An arginine on one of the target's helices sits at the centre of this site, where an asparagine, a tyrosine and an aspartate of the starting binder all meet it. The target is a bacterial DUF86 domain-containing protein, and the binder is a helical minibinder of 94 residues.

Target sequence: MVKGKINKKVVTDRAAWVCKMVESIKDMPLENQKEFLQDPRNVAAAESYLRRALEALLDLGRHILAKAFAQPVTEYREIAKGLLEKKVLPEKEGEILAKMAGYRNRMVHFYQEITSEELHEICRDHINEINTVLNKLKEWLRNNKEKMDEGI

Starting binder: MDFEEFFKRLGASKEVLNTFINYFDDIVFVYRENPNIKAVLKMLDSLANRIKDRGVSHEKIYKILELMVKELIKELDGVDEEKLYKFLEEFRKR

Here is the predicted structure of the unmutated complex.
Amino acid sequence: MVKGKINKKVVTDRAAWVCKMVESIKDMPLENQKEFLQDPRNVAAAESYLRRALEALLDLGRHILAKAFAQPVTEYREIAKGLLEKKVLPEKEGEILAKMAGYRNRMVHFYQEITSEELHEICRDHINEINTVLNKLKEWLRNNKEKMDEGI
Amino acid sequence: MDFEEFFKRLGASKEVLNTFINYFDDIVFVYRENPNIKAVLKMLDSLANRIKDRGVSHEKIYKILELMVKELIKELDGVDEEKLYKFLEEFRKR
Repeated sequence: MVKGKINKKVVTDRAAWVCKMVESIKDMPLENQKEFLQDPRNVAAAESYLRRALEALLDLGRHILAKAFAQPVTEYREIAKGLLEKKVLPEKEGEILAKMAGYRNRMVHFYQEITSEELHEICRDHINEINTVLNKLKEWLRNNKEKMDEGI
Repeated sequence: MDFEEFFKRLGASKEVLNTFINYFDDIVFVYRENPNIKAVLKMLDSLANRIKDRGVSHEKIYKILELMVKELIKELDGVDEEKLYKFLEEFRKR
């Protein structure tokens, strides 16, 4: 039986990237929606940071499913579903990730755009949910060290 | 040429190289557990999108994917080479 070999460097690099993008969002002037939206550069930067954070988080999930469970899932909603089904994430955090996969897909889909108001609300009120999901992934990894490679 | 030199010559970052290596390992592992060319093609498309997000030009992404396909053909016995090369042809036309 071949055991999965989750790459420790992938985990570290993806987690660092998520943290960097989340901190970039938190450094933005998020308190007042009207002021935030008056500068379209805020909207563009927030979209970019949020999308990059979500893609890195979901790519970490993809890697876990591939190497711990031999599941080649690449569609973001299916990654969130797979992590929940394999009990890598508890129900709450799995549902948060599925919602965020939806946000990421809407950011890139021409007919399902997230409004600037919704984007601001996600960044202001929900950005820490990304950290919550990341922390639960890290917790699962700490509790399943036998599934990790030793690294190089 | 090793992978590090190839990516350096492309002007691609070390992060792009590391992403390539991770996807190579993941694809090989998953394919050996359950051979499925559709899964490989989906993972190649996923790799392309991840590299695009890092600001890599379409032509450079194509060269990275070409390298990936060639290395996968070497590593994976019986993989459908025709579908892999067709993926590259279709990607280049995008």

That arginine is the target's Arg62. To one side lies a largely nonpolar patch around Ala66, Ala70 and Pro72, and to the other a charged area that includes Arg14, Arg51, Glu55, Asp59 and Arg104. All structures and effects on binding described here are computed predictions, not laboratory measurements. Each design is compared with the reference, the best design so far, which at first is the starting binder.

## Design 1: T19W and R50V

The binder's Thr19, on helix 2, grazes the target's Arg14. Its Arg50, on helix 3, forms a salt bridge with target Asp59 but also lies near the positive Arg14. Judged against the reference, this variant's predicted hold on the target is far looser.

Trp19 lies against Arg14 and Asp59, while Val50 only brushes target Tyr76. New salt bridges form elsewhere, but the one from Arg50 is gone, as are the hydrogen bonds from binder Asn22 to Arg62 and binder Tyr23 to Asp59. Disruption of this polar network may be the cause, though neither swap can be singled out.

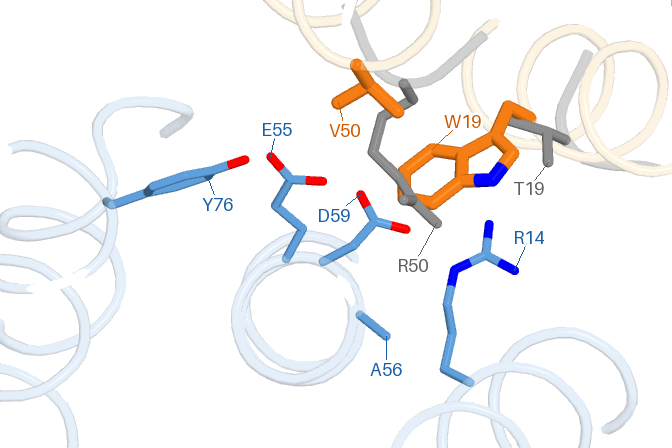
R50V and T19W, with old side chains in gray, new ones in orange, and target Arg14, Glu55, Asp59 and Tyr76 in blue. Throughout, dashed lines are the polar contacts of just the one model drawn; a bond that most other predictions lack is treated as absent in the text.

## Design 2: E15R

The binder's Glu15, on helix 2, has no lasting contact with the target. Predicted affinity after E15R stands below that of the reference.

Arg15 just reaches target Trp17. Binder Lys42 and Asp53 gain contacts, but Asn22 loses its links to target Val10, Arg62 and His63. A positive charge near the target's Arg14 may push the binder into a less favorable position.

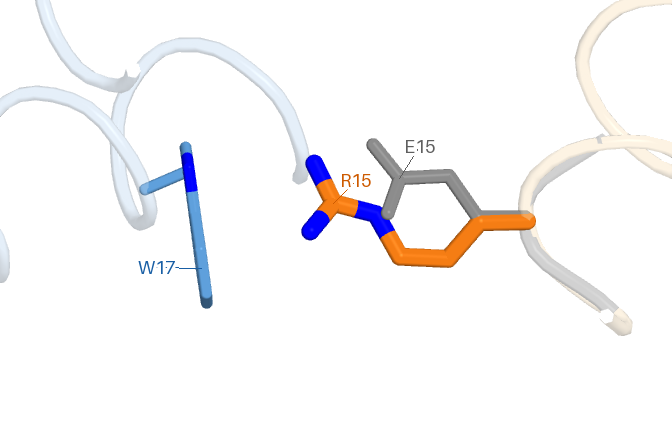
E15R beside target Trp17, with the old binder laid onto the new pose.

## Design 3: T19W and D26Y

Both swaps fall on binder helix 2. Thr19 lightly touches target Arg14, while Asp26 forms salt bridges with target Arg62 and Lys67, hydrogen-bonds to His63 and rests against Ala66. If the binder takes on both swaps, its engagement is predicted to be severely impaired.

The variant cannot be placed reliably on the target, so its contacts are unknown. A bulky, neutral tyrosine seems ill suited to the basic cluster around Asp26, but Trp19 may contribute too.

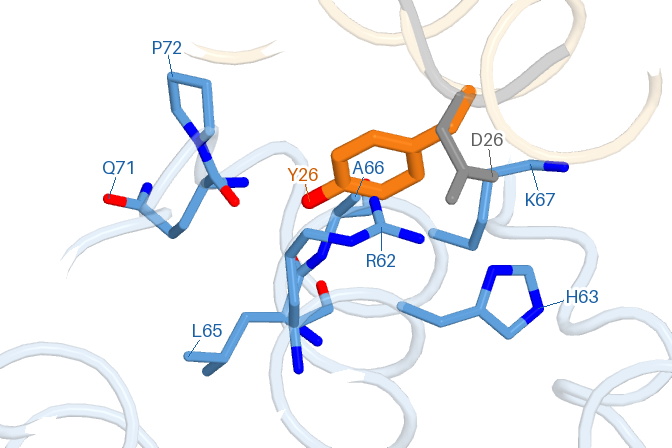
D26Y laid onto the reference pose, among target Arg62, His63, Ala66 and Lys67.

## Design 4: E33K and K74E

The binder's Glu33, at the end of helix 2, leans on target Ala70, and its Lys74, on helix 4, makes no regular contact. The modelled hold of this variant is about as firm as that of the reference, and the swaps are not kept.

Lys33 still leans on Ala70, Glu74 stays out of the interface, and binder Asp53 gains a salt bridge to target Arg104. The alanine probably meets the hydrocarbon stretch common to glutamate and lysine, which would make the charge matter little.

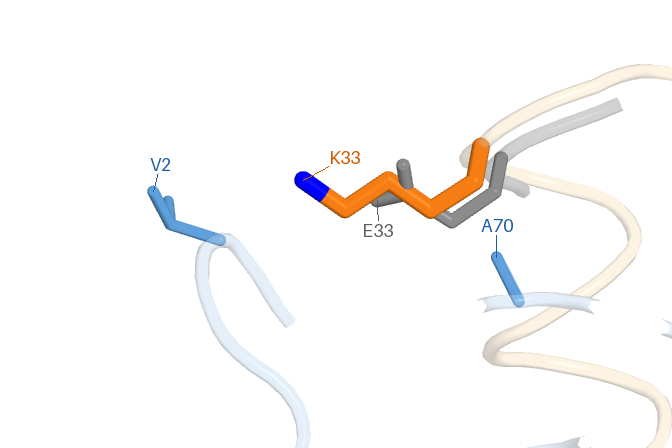
E33K with target Val2 and Ala70.

## Design 5: N22T and D26A

On helix 2, the binder's Asn22 touches target Val10 and hydrogen-bonds to Arg62 and His63, which binder Asp26 also engages from one turn away. Computed affinity after these swaps stands far below that of the reference.

No dependable pose emerges. Threonine has less reach than asparagine and alanine has no polar side chain, so the pair plausibly leaves Arg62 and His63 short of partners.

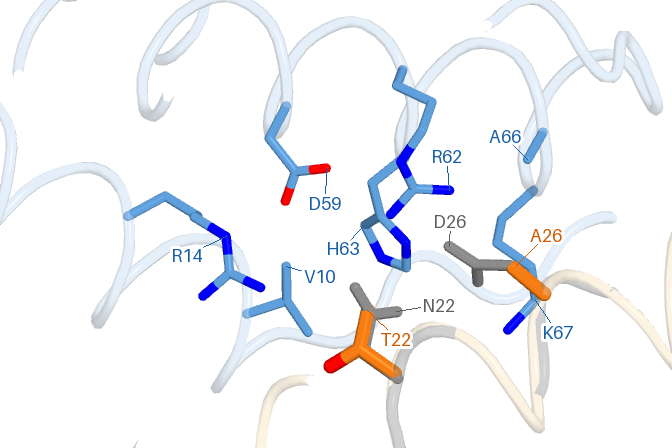
N22T and D26A laid onto the reference pose, near target Val10, Arg62, His63 and Lys67.

## Design 6: E15D and N49D

Neither Glu15 on binder helix 2 nor Asn49 on helix 3 keeps steady contact with the target. If the binder takes on both aspartates, its engagement is expected to be enhanced. This design becomes the reference, and both swaps carry forward.

Asp15 grazes target Arg14, and Asp49 has no lasting partner here, so the contacts explain little. Extra negative charge may suit a site rich in arginines, but the gain cannot be assigned to either swap.

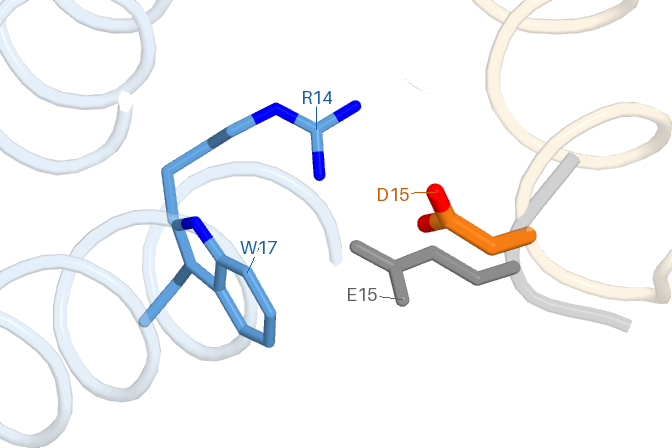
E15D with target Arg14 and Trp17.

## Design 7: E33D and D53L

Binder Glu33 rests on target Ala70, while binder Asp53, on helix 3, sits near the similarly charged target Glu55. Judged against the new reference, the predicted hold is much looser.

The prediction settles on no trustworthy arrangement. Removing a repulsion sounds helpful, but Asp53 also pairs with target Arg51 in the starting design, and leucine may fit poorly among these charges. The shorter Asp33 could also lose touch with Ala70.

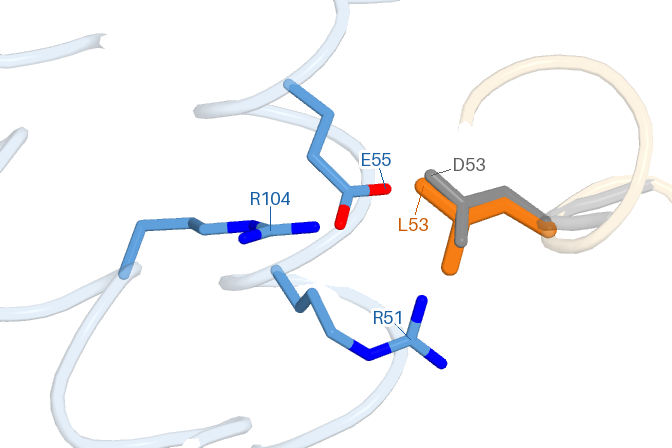
D53L laid onto the reference pose, with target Arg51, Glu55 and Arg104.

## Design 8: V30D and D53N

The binder's Val30, on helix 2, nestles among target Ala66, Ala70 and Pro72, and its Asp53 neighbors target Glu55. Affinity after these swaps is predicted to fall far below that of the reference.

The pose is too uncertain to read. Burying an aspartate in a nonpolar patch strips away its water without supplying a partner, which is a likely cost, although losing the charge at position 53 may matter as well.

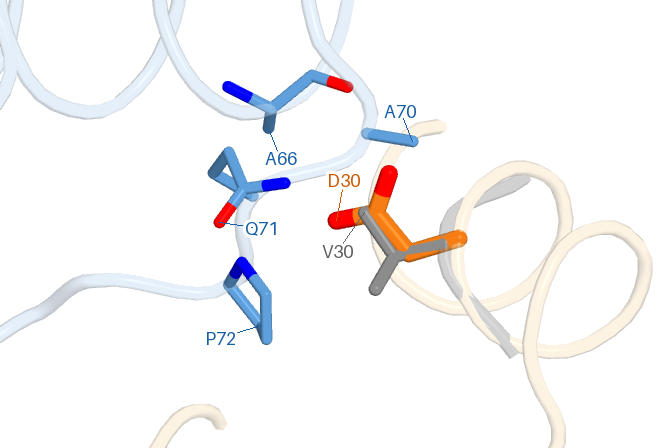
V30D laid onto the reference pose, against target Ala66, Ala70 and Pro72.

## Design 9: M43N

The binder's Met43, on helix 3, lies against target Pro72. With M43N, modelled engagement is enhanced, and this design becomes the reference, adding M43N to E15D and N49D.

Asn43 itself only brushes target Arg62. Elsewhere, binder Asn34 now hydrogen-bonds to the backbone of target Ala70 and touches Pro72, and binder Tyr23 settles against target Asp59, while binder Ser46 leaves target Thr74. The smaller side chain may let the surrounding surfaces seat more closely.

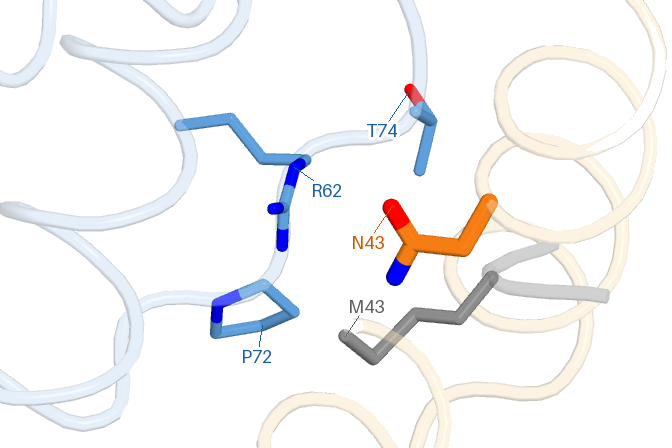
M43N with target Arg62, Pro72 and Thr74.

## Design 10: F29D and R32M

On binder helix 2, Phe29 fits between the target's loop residues Val2, Lys3 and Gly4 and its Ala66, Lys67 and Ala70. Binder Arg32 has no consistent partner. Set against the reference, this variant's computed hold is far looser.

No reliable complex is predicted. A small, charged aspartate could hardly cover the surface that the ring does, which is a plausible explanation, though R32M is not tested alone.

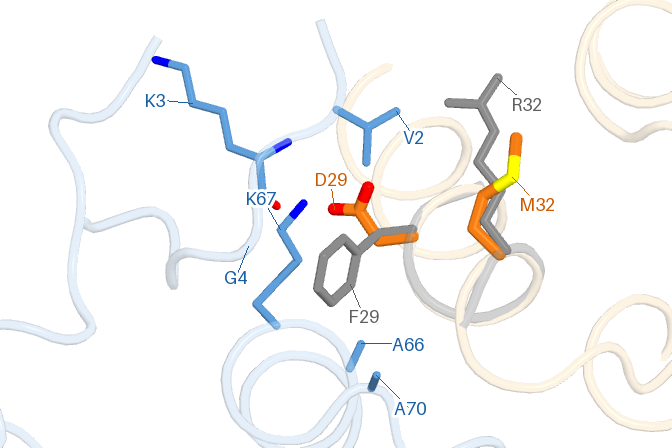
F29D and R32M laid onto the reference pose, with target Val2, Lys3, Gly4, Ala66, Lys67 and Ala70.

## Design 11: R32Y and R54Q

Binder Arg32 makes no lasting target contact, and binder Arg54, on helix 3, lies near the like charge of target Arg14. Expected affinity after these swaps stands far below that of the reference.

The variant's placement is uncertain, and the old contacts do not explain the loss. Either arginine might support the binder's own structure, but that is conjecture.

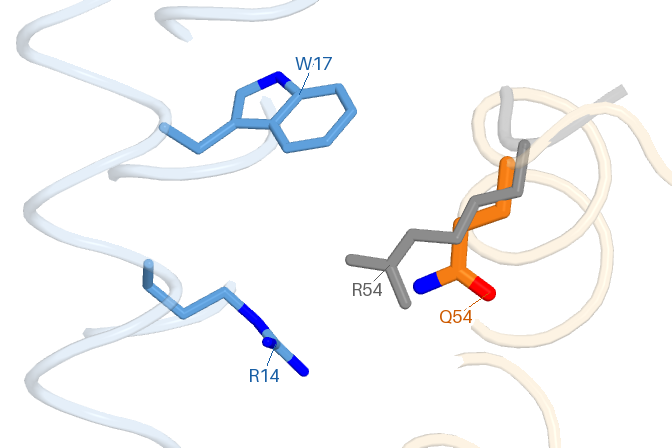
R54Q laid onto the reference pose, near target Arg14 and Trp17.

## Design 12: E33W

This swap changes only the binder's Glu33, which touches target Ala70. If the binder takes on E33W, its engagement is predicted to be greatly impaired.

There is no dependable pose to inspect, but here the swap is isolated. Since lysine is tolerated at this position in design 4, the trouble is probably the rigid bulk of tryptophan more than the missing negative charge.

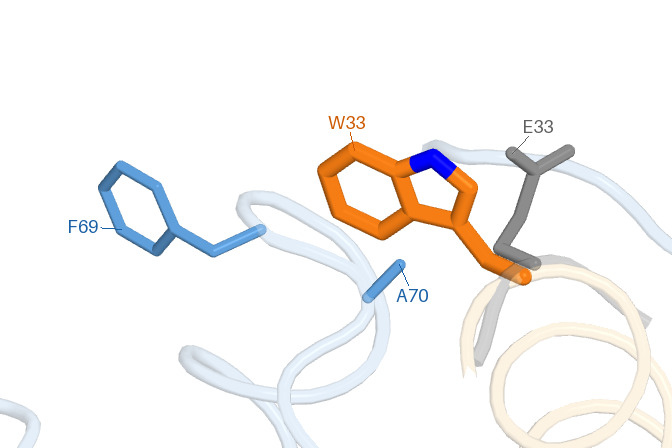
E33W laid onto the reference pose, beside target Phe69 and Ala70.

## Design 13: F29V and E33K

Binder Phe29 spans the target's N-terminal loop and the patch around Ala70, where binder Glu33 also rests. The variant's predicted hold is much looser than that of the reference.

Its contacts cannot be determined with confidence. E33K appears harmless in design 4, albeit in a different background, so suspicion falls on Val29, which is nonpolar but perhaps too short to replace the ring.

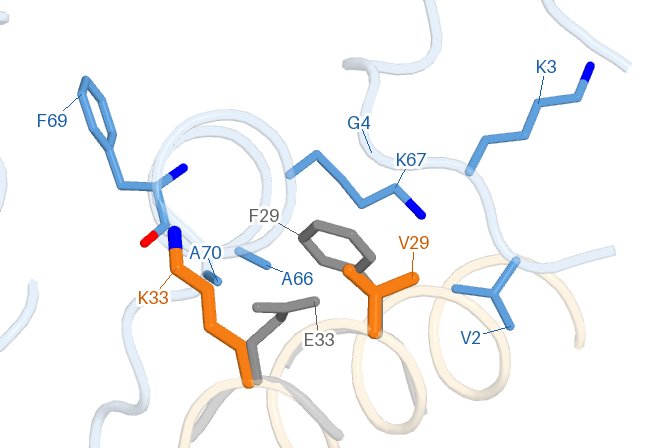
F29V and E33K laid onto the reference pose, with target Val2, Lys3, Gly4, Lys67 and Ala70.

## Design 14: Y23S and D26G

On helix 2, the binder's Tyr23 hydrogen-bonds to target Asp59 and lies against both it and Arg62. Binder Asp26 pairs with Arg62 and hydrogen-bonds to target His63. Modelled affinity after these swaps stands far below that of the reference.

The binder finds no convincing position. Serine and glycine probably cannot reach those partners, and glycine may also destabilize the helix, but the two effects cannot be separated.

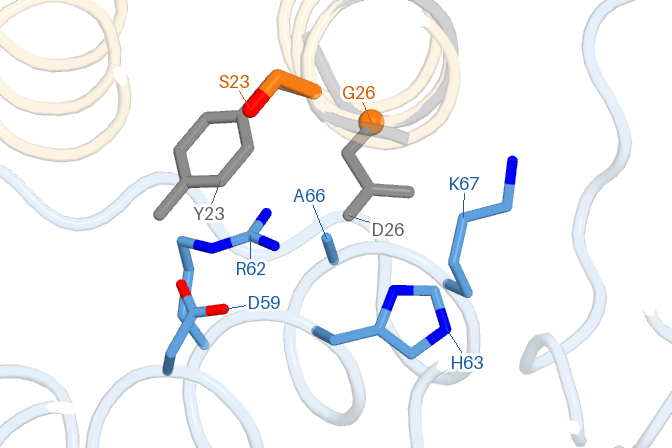
D26G and Y23S laid onto the reference pose, with target Asp59, Arg62, His63 and Lys67.

## Design 15: R9S and F29Y

The binder's Arg9, on helix 1, has no steady partner on the target, while its Phe29 sits between the target's N-terminal loop and Ala66, Lys67 and Ala70. With both swaps, engagement is expected to be roughly preserved, and the reference stays unchanged.

Ser9 remains out of contact, and Tyr29 keeps the ring's partners except Ala66. Taken with the aspartate and valine variants, this suggests that position 29 suits an aromatic ring.

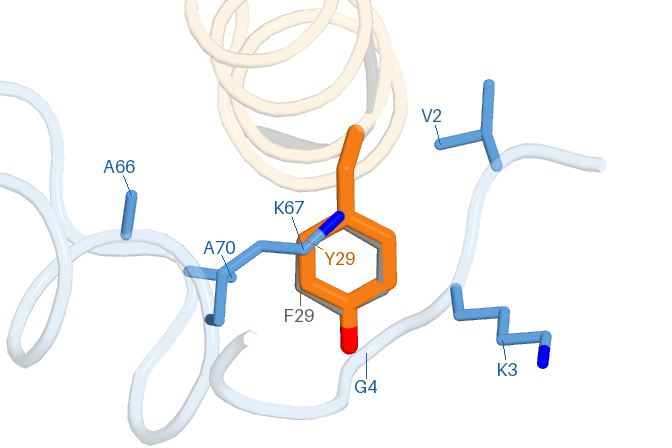
F29Y with target Val2, Lys3, Gly4, Ala66, Lys67 and Ala70.

## What the target wants

The best design overall is design 9, which carries E15D, M43N and N49D and is predicted to bind far better than the start, with a confidently modelled interface.

Final binder: MDFEEFFKRLGASKDVLNTFINYFDDIVFVYRENPNIKAVLKNLDSLADRIKDRGVSHEKIYKILELMVKELIKELDGVDEEKLYKFLEEFRKR

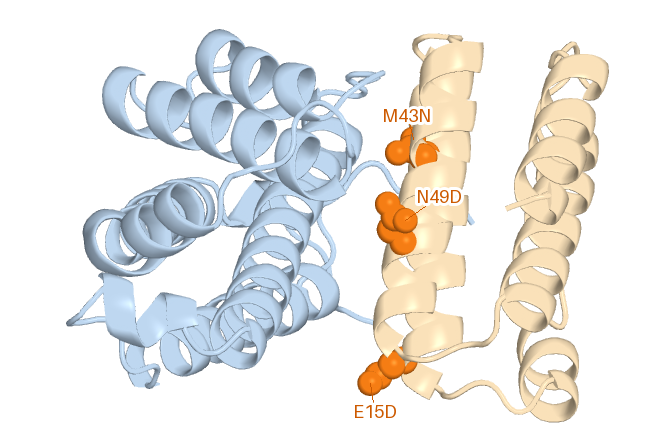
The whole final complex, with the target in pale blue, the binder in pale orange and the side chains that differ from the start as orange spheres.

The predictions favor an interface carried by binder helix 2. Its polar part, Asn22, Tyr23 and Asp26, supplies hydrogen bonds and a negative charge to the target's cluster of Asp59, Arg62 and His63. Its nonpolar part sets an aromatic ring at 29 against the target's N-terminal loop and a compact hydrophobic residue at 30 against Ala66, Ala70 and Pro72, with a long, flexible side chain at 33. Most of these preferences are inferred from paired swaps.

Around that core, the predictions favor asparagine over methionine at binder position 43, and aspartates at 15 and 49 taken together. In the final model, binder Asp49, Arg50 and Asp53 form salt bridges with target Arg104, Glu55 and Arg51, respectively, so helix 3 appears to suit a matching mix of charges.

The clearest things to avoid in the binder are arginine at 15 and tryptophan at 33. The predictions also disfavor designs that replace Asp26, remove the ring at 29, put a charge at 30 or tryptophan at 19, or neutralize 50, 53 or 54, even where a nearby like charge makes that swap look attractive.